# Designing a nanobody against a nematode glutathione transferase

The target is a glutathione transferase from the nematode Acrobeloides nanus, possibly just one domain of it. The site is a largely helical surface with adjoining loops, and the binder is a 126-residue nanobody.

Target sequence: MVLAGCSEEDKETCFKEKFMPAVEKTFPVLIRYLRESESGFFFKSGVSWVDFFIANKVLSLNGFHPELFEKYNELKEHCDRVHSLPQLKNYLEKREKTPF

Starting nanobody: QVQLVESGGGLVQAGDSLRLSCAASGRIDDLYIMAWFRQAPGKEREFVAAIFWSEGEVYYADSVRGRFTISKDNAKNTVNLRMNSLKSEDTAIYYCAAEHFFFFLLYLFGEGPDYWGQGTQVTVSS

Co-folded model of the target and the binder:
């Protein structure tokens, strides 16, 4: 819910009227790009920072709304794939060293 | 609901530094990602840097990592891009964007509005 811009008073209304429509509009497009790459990652060349960015947020969302990933299972599978990578540790170390 | 104004562009020489600023008018939601994109003549718009407004988590395109620094100032409702070691290939119109996470993901793949605002021109002469 937090990731869809829900900053107002009624969390249930925000979930139904902002969060779920945003998911339904955007997740199919992400899955299409993931399929089209044919690499198991968002780019044909393999894993990149985009995969870490997306997988990190999918992990958080799965913790709060696991039911979403019954329909959008391919995003959860991608998330699991990314989090099993040794490159994830290297990416996280580089990100933590940014100058601010 | 959020209006964005970019500033700080100009003509500089390779190796110079420049600071871009993006002022937001209106309320910035804690859930927003504030970002810089750029578009060079004849090229597609590309992602440069992003900052999560609430957490302060930052991300950079590989082409600018180590040279550019994105930062925010909550008191001034601004996002800044400090650009060091500028190269001729950094020449572009730079656009500030604010978007909620799900729609921002689409921007990373070139999905976005047809109109991005005026932007601020950065020209790096060699």
């Amino acid at each position: 819910m937090v990731l869809a811009g829900c900053s107002e008073e009624d969390k249930e209304t925000c979930f139904k009227e902002k969060f779920m429509p945003a998911v339904e509009k955007t997740f199919p497009v992400l899955i299409r790009y993931l399929r089209e790459s044919e690499s198991g990652f968002f780019f044909k060349s393999g894993v990149s920072w985009v995969d870490f960015f997306i997988a990190n947020k999918v992990l958080s969302l799965n913790g709060f709304h696991p039911e979403l990933f019954e329909k959008y299972n391919e995003l959860k599978e991608h998330c699991d794939r990314v989090h099993s990578l040794p490159q994830l540790k290297n990416y996280l170390e580089k990100r933590e060293k940014t100058p601010f | 609901q959020v209006q964005l104004v970019e500033s700080g562009g100009g003509l500089v020489q390779a190796g110079d530094s420049l600071r871009l600023s993006c002022a937001a008018s209106g309320r910035i939601d804690d859930l927003y990602i504030m970002a810089w994109f750029r578009q060079a003549p004849g090229k597609e718009r590309e992602f440069v840097a992003a900052i999560f407004w609430s957490e302060g988590e930052v991300y950079y395109a590989d082409s600018v990592r180590g040279r550019f620094t994105i930062s925010k100032d909550n008191a001034k409702n601004t996002v800044n891009l400090r650009m060091n070691s500028l190269k001729s290939e950094d020449t572009a119109i730079y656009y500030c964007a604010a978007e909620h996470f799900f729609f921002f993901l689409l921007y990373l793949f070139g999905e976005g509005p047809d109109y991005w605002g005026q932007g601020t021109q950065v020209t790096v002469s060699s």

Every structure here is modelled, so every effect on binding is a prediction, not a measurement. Residues are numbered sequentially along each chain, without an antibody numbering scheme, and the CDRs are the nanobody's binding loops. Each round mutates the reference, the best design so far. The first reference is the starting nanobody, which cannot be placed reliably on the target.

## Round 1: tyrosine in place of Phe103, isoleucine in place of Phe109

Q: Do these CDR3 mutations leave predicted affinity unchanged?

A: No, predicted affinity increases, and this becomes the reference. A defined pose emerges, with Tyr103 against target Ala22, Lys25 and Thr26, and Ile109 against target Leu30, Tyr33 and Phe42. Tyrosine plausibly suits the partly polar patch and isoleucine the greasy one, but their contributions cannot be separated.

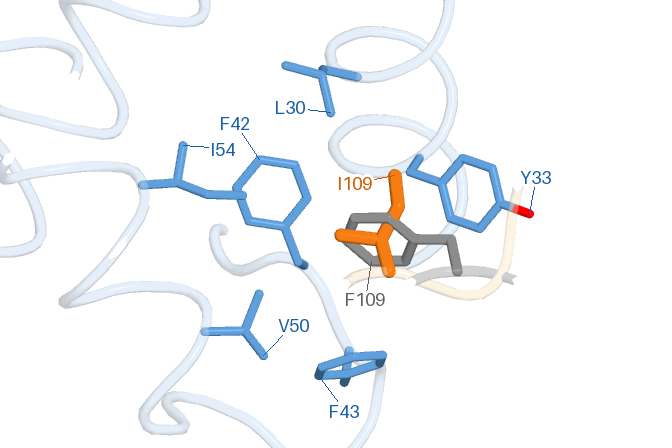
Isoleucine in place of Phe109 near target Leu30, Tyr33 and Phe42, with the old side chain gray, the new one orange and target residues blue. In every panel, a dashed line is a polar contact in that particular model; only those that persist from model to model count as bonds in the text.

## Round 2: tyrosine in place of Phe102

Q: Would you expect this CDR3 mutation to push affinity up or down?

A: Sharply down, by prediction, so the reference stands. Phe102 nestles among target Phe19, Ala22, Val23, Thr26, Phe27 and Leu61, whereas the variant finds no reliable pose. This mostly nonpolar pocket probably cannot accommodate a hydroxyl.

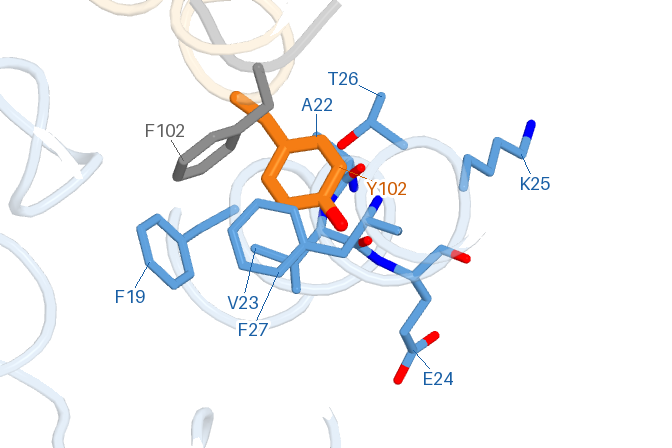
Tyrosine in place of Phe102, overlaid on the earlier pose near target Phe19, Val23 and Phe27.

## Round 3: arginine in place of Glu111

Q: Is the predicted effect of this CDR3 mutation positive, negative or null?

A: Essentially null, and the reference is retained. Glu111 rests on target Tyr33 and hydrogen-bonds to it, while arginine only grazes it in a shifted pose. That bond appears dispensable at this stage.

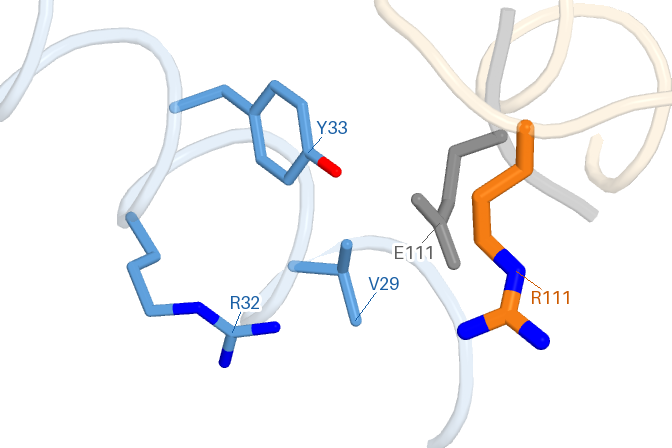
Arginine in place of Glu111 near target Val29, Arg32 and Tyr33.

## Round 4: asparagine in place of Phe101, phenylalanine in place of Leu108

Q: Do these CDR3 mutations strengthen modelled binding?

A: No, modelled binding gets much weaker, and both are dropped. In the reference, Phe101 meets target Leu3, Phe53 and Lys57, and Leu108 meets target Trp49 and Phe53. The variant has no dependable pose, perhaps through lost nonpolar surface at 101, crowding at 108, or both.

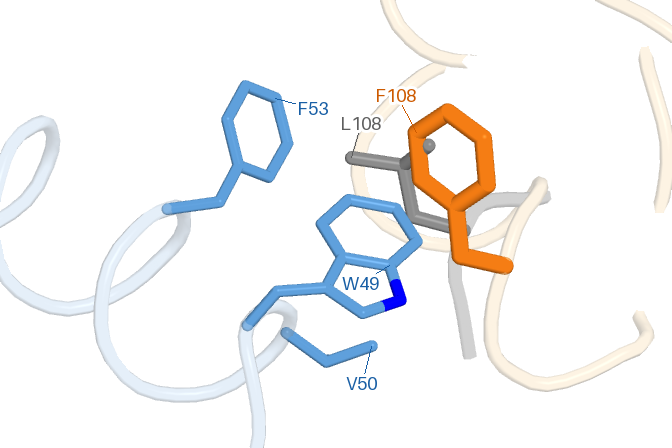
Phenylalanine in place of Leu108 near target Trp49, Val50 and Phe53.

## Round 5: tyrosine in place of Leu106

Q: Is this CDR3 mutation expected to increase affinity?

A: No; a large decrease is expected, so leucine stays. Leu106 lies along target Thr26, Val29 and Leu30, and with tyrosine the pose becomes uncertain. A long, rigid ring may fit poorly against this helix face.

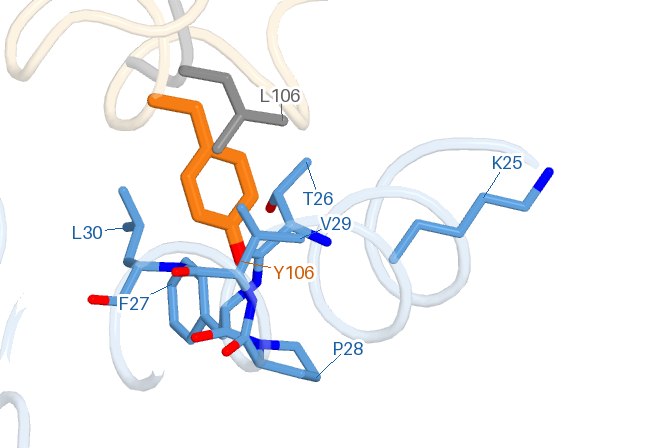
Tyrosine in place of Leu106, overlaid on the earlier pose near target Thr26, Val29 and Leu30.

## Round 6: methionine in place of Glu55

Q: Does this CDR2 mutation weaken or strengthen predicted binding?

A: It greatly weakens predicted binding and is discarded. Glu55 leans on target Val2, yet the greasier methionine leaves no trustworthy pose. That contact does not explain the loss, though the missing charge might.

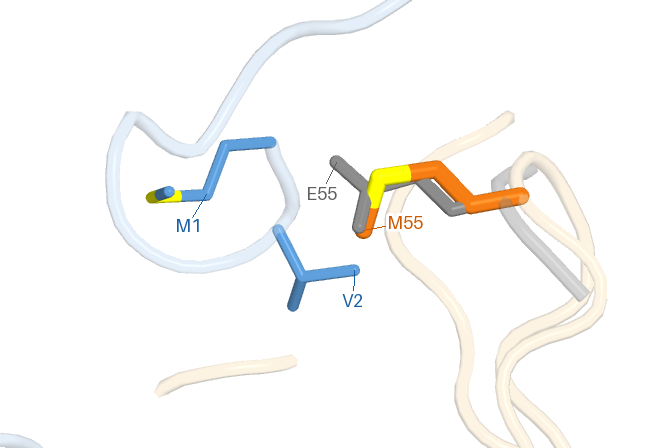
Methionine in place of Glu55, overlaid on the earlier pose near target Met1 and Val2.

## Round 7: aspartate in place of Glu55

Q: Does this CDR2 mutation leave computed affinity unchanged?

A: No, computed affinity rises, giving a new reference. Asp55 gives up target Val2 and has no lasting partner, while binder Glu111 gains a salt bridge to target Arg32. Taken with methionine, this suggests that a short acidic side chain suits position 55, probably indirectly.

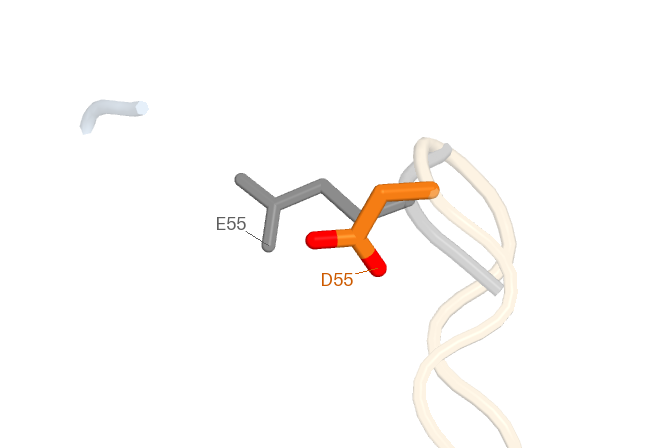
Aspartate in place of Glu55, with the old binder overlaid on the new pose and no target residue close enough to draw.

## Round 8: glycine in place of Phe101

Q: Which way does this CDR3 mutation push predicted affinity?

A: Far down, and the reference holds. Glycine removes the ring that lies against target Leu3, Phe53 and Lys57, and no convincing pose remains. That ring probably anchors the loop, and glycine's flexibility may add to the cost.

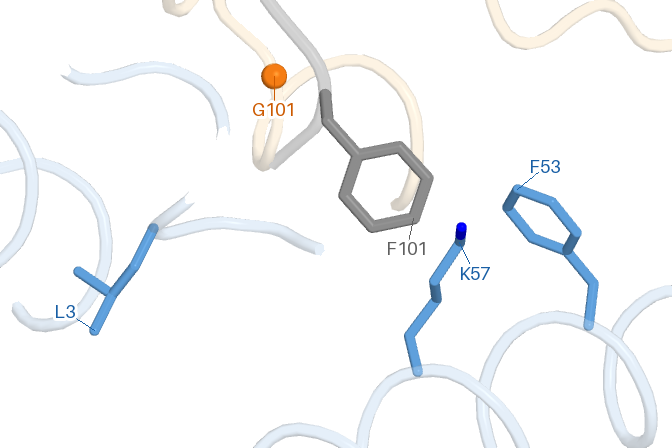
Glycine in place of Phe101 near target Leu3, Phe53 and Lys57.

## Round 9: histidine in place of Tyr103, methionine in place of Leu106, glutamine in place of Glu111

Q: Is the modelled effect of these CDR3 mutations positive, negative or null?

A: Strongly negative, so none is kept. The variant cannot be placed reliably. In the reference, Tyr103 covers target Ala22 and Thr26, Leu106 covers target Thr26, Val29 and Leu30, and Glu111 engages target Val29, Arg32 and Tyr33. Neutral glutamine cannot form the Arg32 salt bridge, but any of the mutations could be responsible.

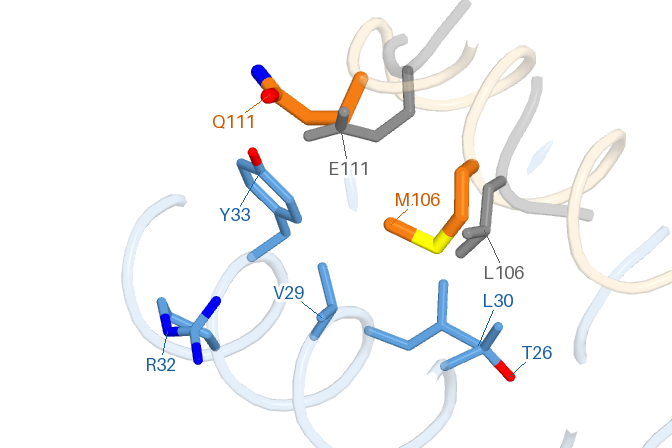
Methionine in place of Leu106 and glutamine in place of Glu111 near target Thr26, Val29, Arg32 and Tyr33.

## Round 10: serine in place of Asp30

Q: Does this CDR1 mutation strengthen predicted binding?

A: No, predicted binding stays about the same, as does the reference. Asp30 has no persistent partner, serine just brushes target Gly5, and binder Leu31 picks up target Ala4. Position 30 seems peripheral.

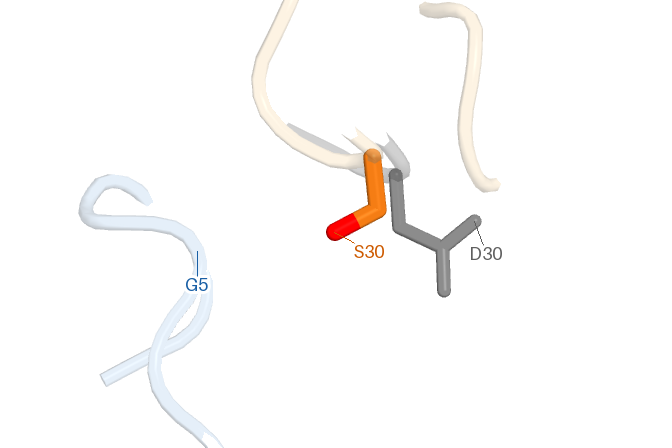
Serine in place of Asp30 near target Gly5.

## Round 11: glycine in place of Leu31

Q: Is this CDR1 mutation expected to increase affinity?

A: Yes, an increase is expected, and the variant becomes the reference. Leu31 presses on target Gly5, whereas glycine only skims Ala4 and Gly5, and binder Phe104 loses target Phe53. These contacts do not explain the gain; reduced crowding or a freer backbone might.

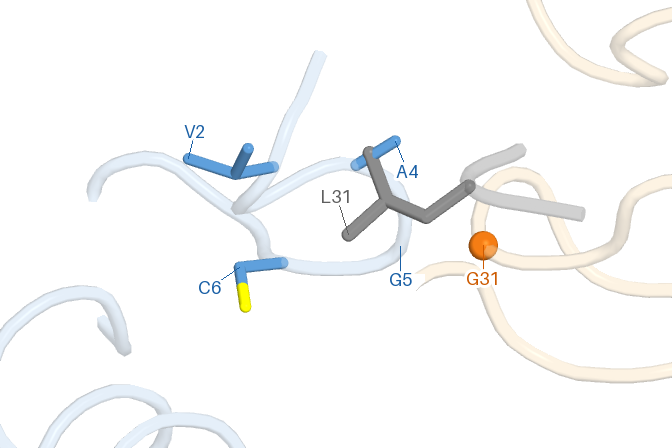
Glycine in place of Leu31 near target Val2, Ala4 and Gly5.

## Round 12: valine in place of Gly31, methionine in place of Val58, valine in place of Tyr103

Q: Do these mutations, in CDR1, CDR2 and CDR3 respectively, weaken or strengthen modelled binding?

A: They weaken modelled binding and are set aside. Val31 sits more firmly on target Gly5, and position 58 remains unengaged. Val103 loses target Ala22, Lys25 and Thr26, possibly for lack of reach. Binder Phe102 also loses target Leu61, while binder Glu111 gains target Val29. No single cause is isolated.

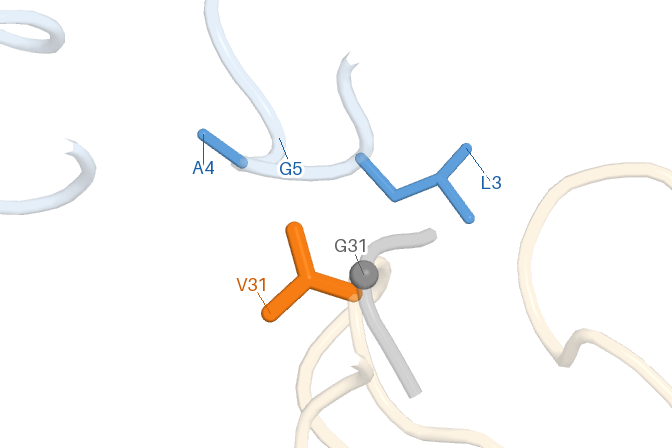
Valine in place of Gly31 near target Leu3, Ala4 and Gly5.

## Round 13: threonine in place of Tyr103, glycine in place of Leu108

Q: Do these CDR3 mutations leave predicted affinity intact?

A: No, predicted affinity drops steeply, and the reference stays. Both shrink contacting side chains, Tyr103 on target Ala22, Lys25 and Thr26, and Leu108 on target Trp49 and Phe53. The variant lacks a credible pose, plausibly because too much buried surface is lost.

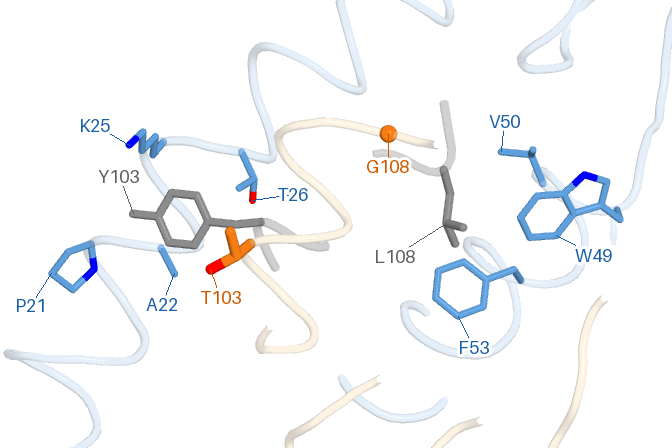
Threonine in place of Tyr103 and glycine in place of Leu108 near target Ala22, Thr26, Trp49 and Phe53.

## Round 14: leucine in place of Val58, arginine in place of Tyr59

Q: Would you expect these CDR2 mutations to push affinity up or down?

A: Far down, by prediction, so neither is adopted. Val58 has no regular partner, but Tyr59 rests on target Phe53 and hydrogen-bonds to target Lys57. No reliable pose survives. Arginine might repel that lysine, although leucine's share is unknown.

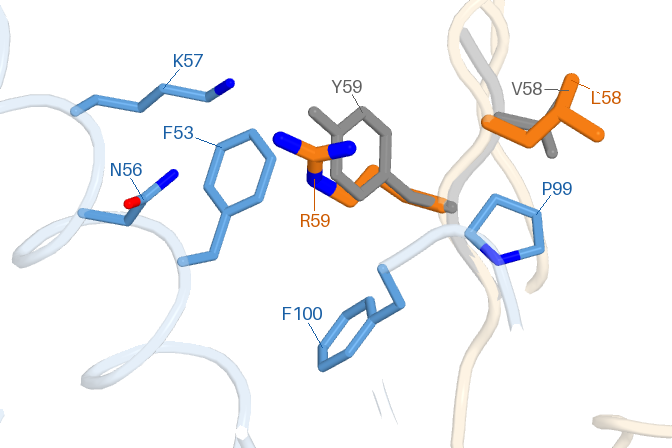
Arginine in place of Tyr59 and leucine in place of Val58, overlaid on the earlier pose near target Phe53 and Lys57.

## Round 15: serine in place of Asp30, tyrosine in place of Glu57, leucine in place of Tyr107

Q: Is the computed effect of these mutations, in CDR1, CDR2 and CDR3 respectively, positive, negative or null?

A: Positive, and all three enter the reference. Binder Glu57 only grazes target Lys57, whereas Tyr57 lies against target Lys97, where a ring can cover lysine's hydrocarbon stem. Position 30 trades a faint touch on target Gly5 for one on Val2, and position 107 stays unengaged.

The pose shifts: binder Phe52 gains target Pro99, binder Phe101 gains target Phe100, and binder Tyr59 gains target Trp49 while losing its hydrogen bond to target Lys57. Broader packing on the target's tail may explain the result, but the credit cannot be divided.

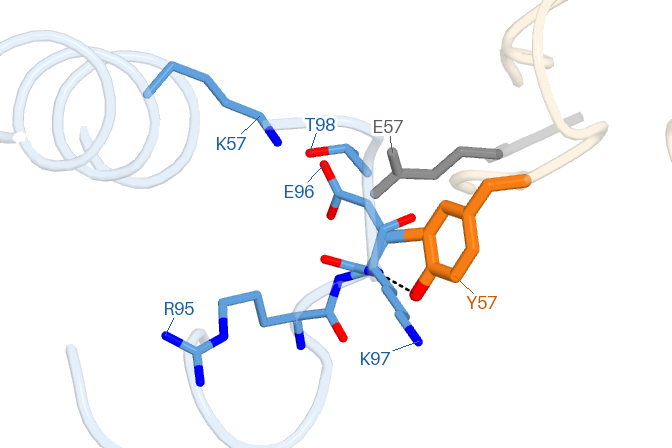
Tyrosine in place of Glu57 near target Lys57, Glu96 and Lys97.

## Round 16: phenylalanine in place of Gly31, leucine in place of Ser54

Q: Do these CDR1 and CDR2 mutations strengthen predicted binding?

A: No, predicted binding gets much weaker, and both are dropped. Gly31 skims target Val2, Leu3 and Gly5, and Ser54 skims target Val2 and Pro99. Their replacements only brush target Ala4 and Gly5, with Phe31 also reaching Phe19. The added bulk seems to buy no real packing.

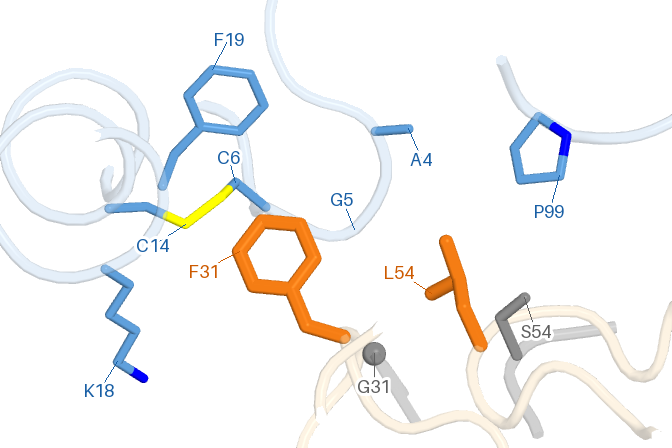
Phenylalanine in place of Gly31 and leucine in place of Ser54 near target Ala4, Gly5, Phe19 and Pro99.

## Round 17: tyrosine in place of Asp29, methionine in place of Gly110

Q: Are these CDR1 and CDR3 mutations expected to increase affinity?

A: No; a large decrease is expected, and the reference stands. Tyr29 firms up a faint contact with target Gly5, while Met110, like glycine, merely grazes target Tyr33. Binder Phe52, Tyr57 and Phe101 lose target Pro99, Lys97 and Phe100 respectively, suggesting that the tail contacts matter more.

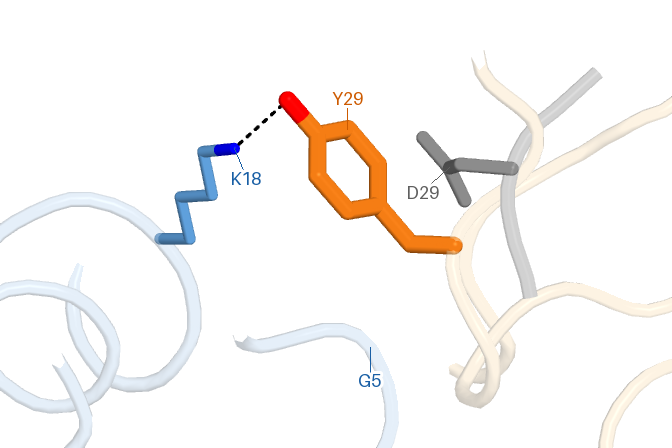
Tyrosine in place of Asp29 near target Gly5 and Lys18.

## Round 18: tyrosine in place of Phe52, methionine in place of Tyr59, tryptophan in place of Phe102

Q: Do these mutations, two in CDR2 and one in CDR3, weaken or strengthen modelled binding?

A: They greatly weaken modelled binding and are discarded. Tyr52 leaves target Thr98 and Pro99 for glancing contacts with Phe53, Lys57 and Phe100. Met59 keeps target Phe53 but loses Trp49, Tyr91 and Glu96. Trp102 loses target Ala22 and Val23, perhaps being too large for the pocket. Binder Phe101 also loses target Leu3 and Phe100, so the damage is widespread.

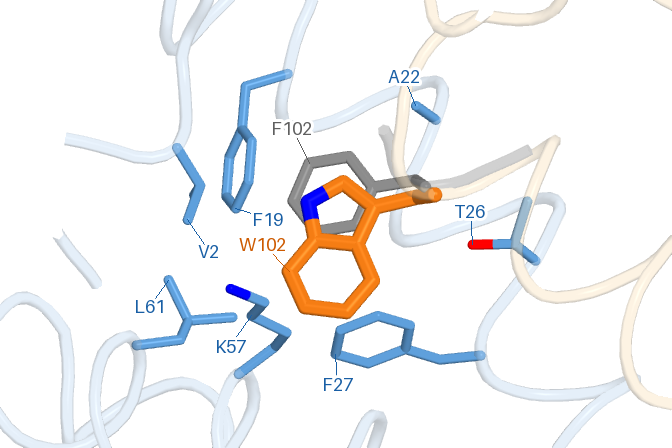
Tryptophan in place of Phe102 near target Phe19, Thr26, Phe27 and Leu61.

## Round 19: tyrosine in place of Phe101, valine in place of Leu108

Q: Do these CDR3 mutations leave computed affinity intact?

A: No, computed affinity falls sharply, so neither is kept. Tyr101 retains target Lys57 but exchanges Leu3 and Phe100 for Ala4, and the shorter Val108 holds target Trp49 without Phe53. Binder Phe52 moves from target Pro99 to Phe53, and binder Ile109 loses target Phe42. New contacts from binder Tyr57 and Val58 to target Arg95 and Glu96 apparently cannot compensate.

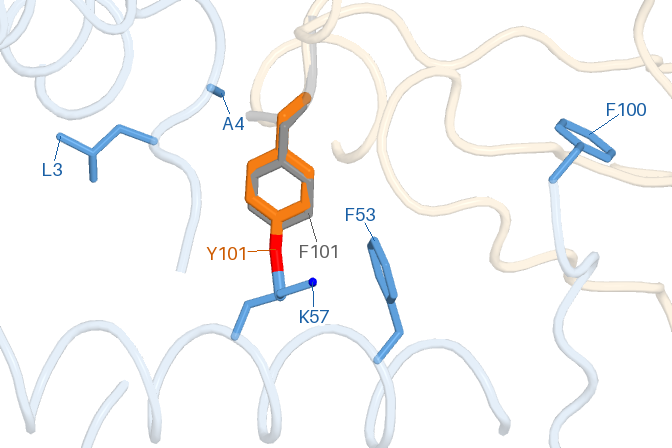
Tyrosine in place of Phe101 near target Leu3, Ala4, Lys57 and Phe100.

## The resulting design

The best design is the reference from round 15, carrying Ser30, Gly31, Asp55, Tyr57, Tyr103, Leu107 and Ile109. It is predicted to bind far better than the start, with a confidently modelled interface.

Final nanobody: QVQLVESGGGLVQAGDSLRLSCAASGRIDSGYIMAWFRQAPGKEREFVAAIFWSDGYVYYADSVRGRFTISKDNAKNTVNLRMNSLKSEDTAIYYCAAEHFFYFLLLLIGEGPDYWGQGTQVTVSS

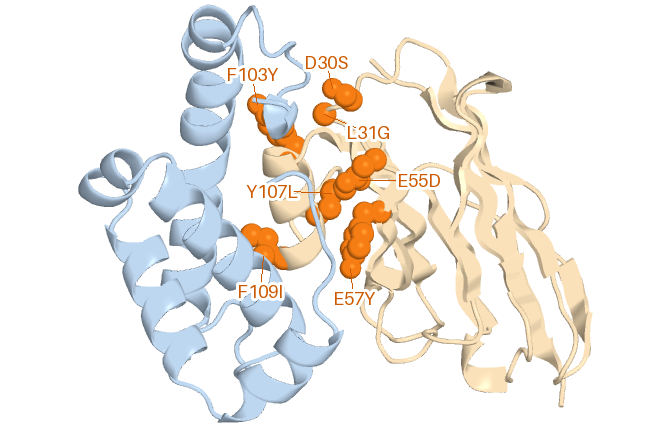
The whole final complex, with the target pale blue, the binder pale orange and side chains that differ from the start as orange spheres.

## What this target wants from a binder

The predictions favor a hydrophobic, closely fitted CDR3. Single mutations give the clearest support for binder Phe101 against target Leu3, Lys57 and Phe100, binder Phe102 in the pocket around target Phe19 and Phe27, and binder Leu106 along target Thr26, Val29 and Leu30.

The modelled interface also uses binder Tyr103 on the partly polar patch at target Lys25, and binder Ile109 near target Phe42. Binder Phe104, Leu105 and Leu108 cover target Phe53, while binder Glu111 pairs with target Arg32 and Tyr33. Outside CDR3, the predictions favor aromatic side chains: binder Phe52, Tyr57 and Tyr59 line the target's tail, and framework Phe47 meets target Trp49.

At the binder's edges, they favor glycine at 31 and aspartate at 55. They argue against tyrosine at 102 or 106, glycine at 101 and methionine at 55. Less certainly, because those mutations came in groups, they also discourage shrinking 103 or 108, replacing Tyr59, and adding bulk beside the target's N-terminus.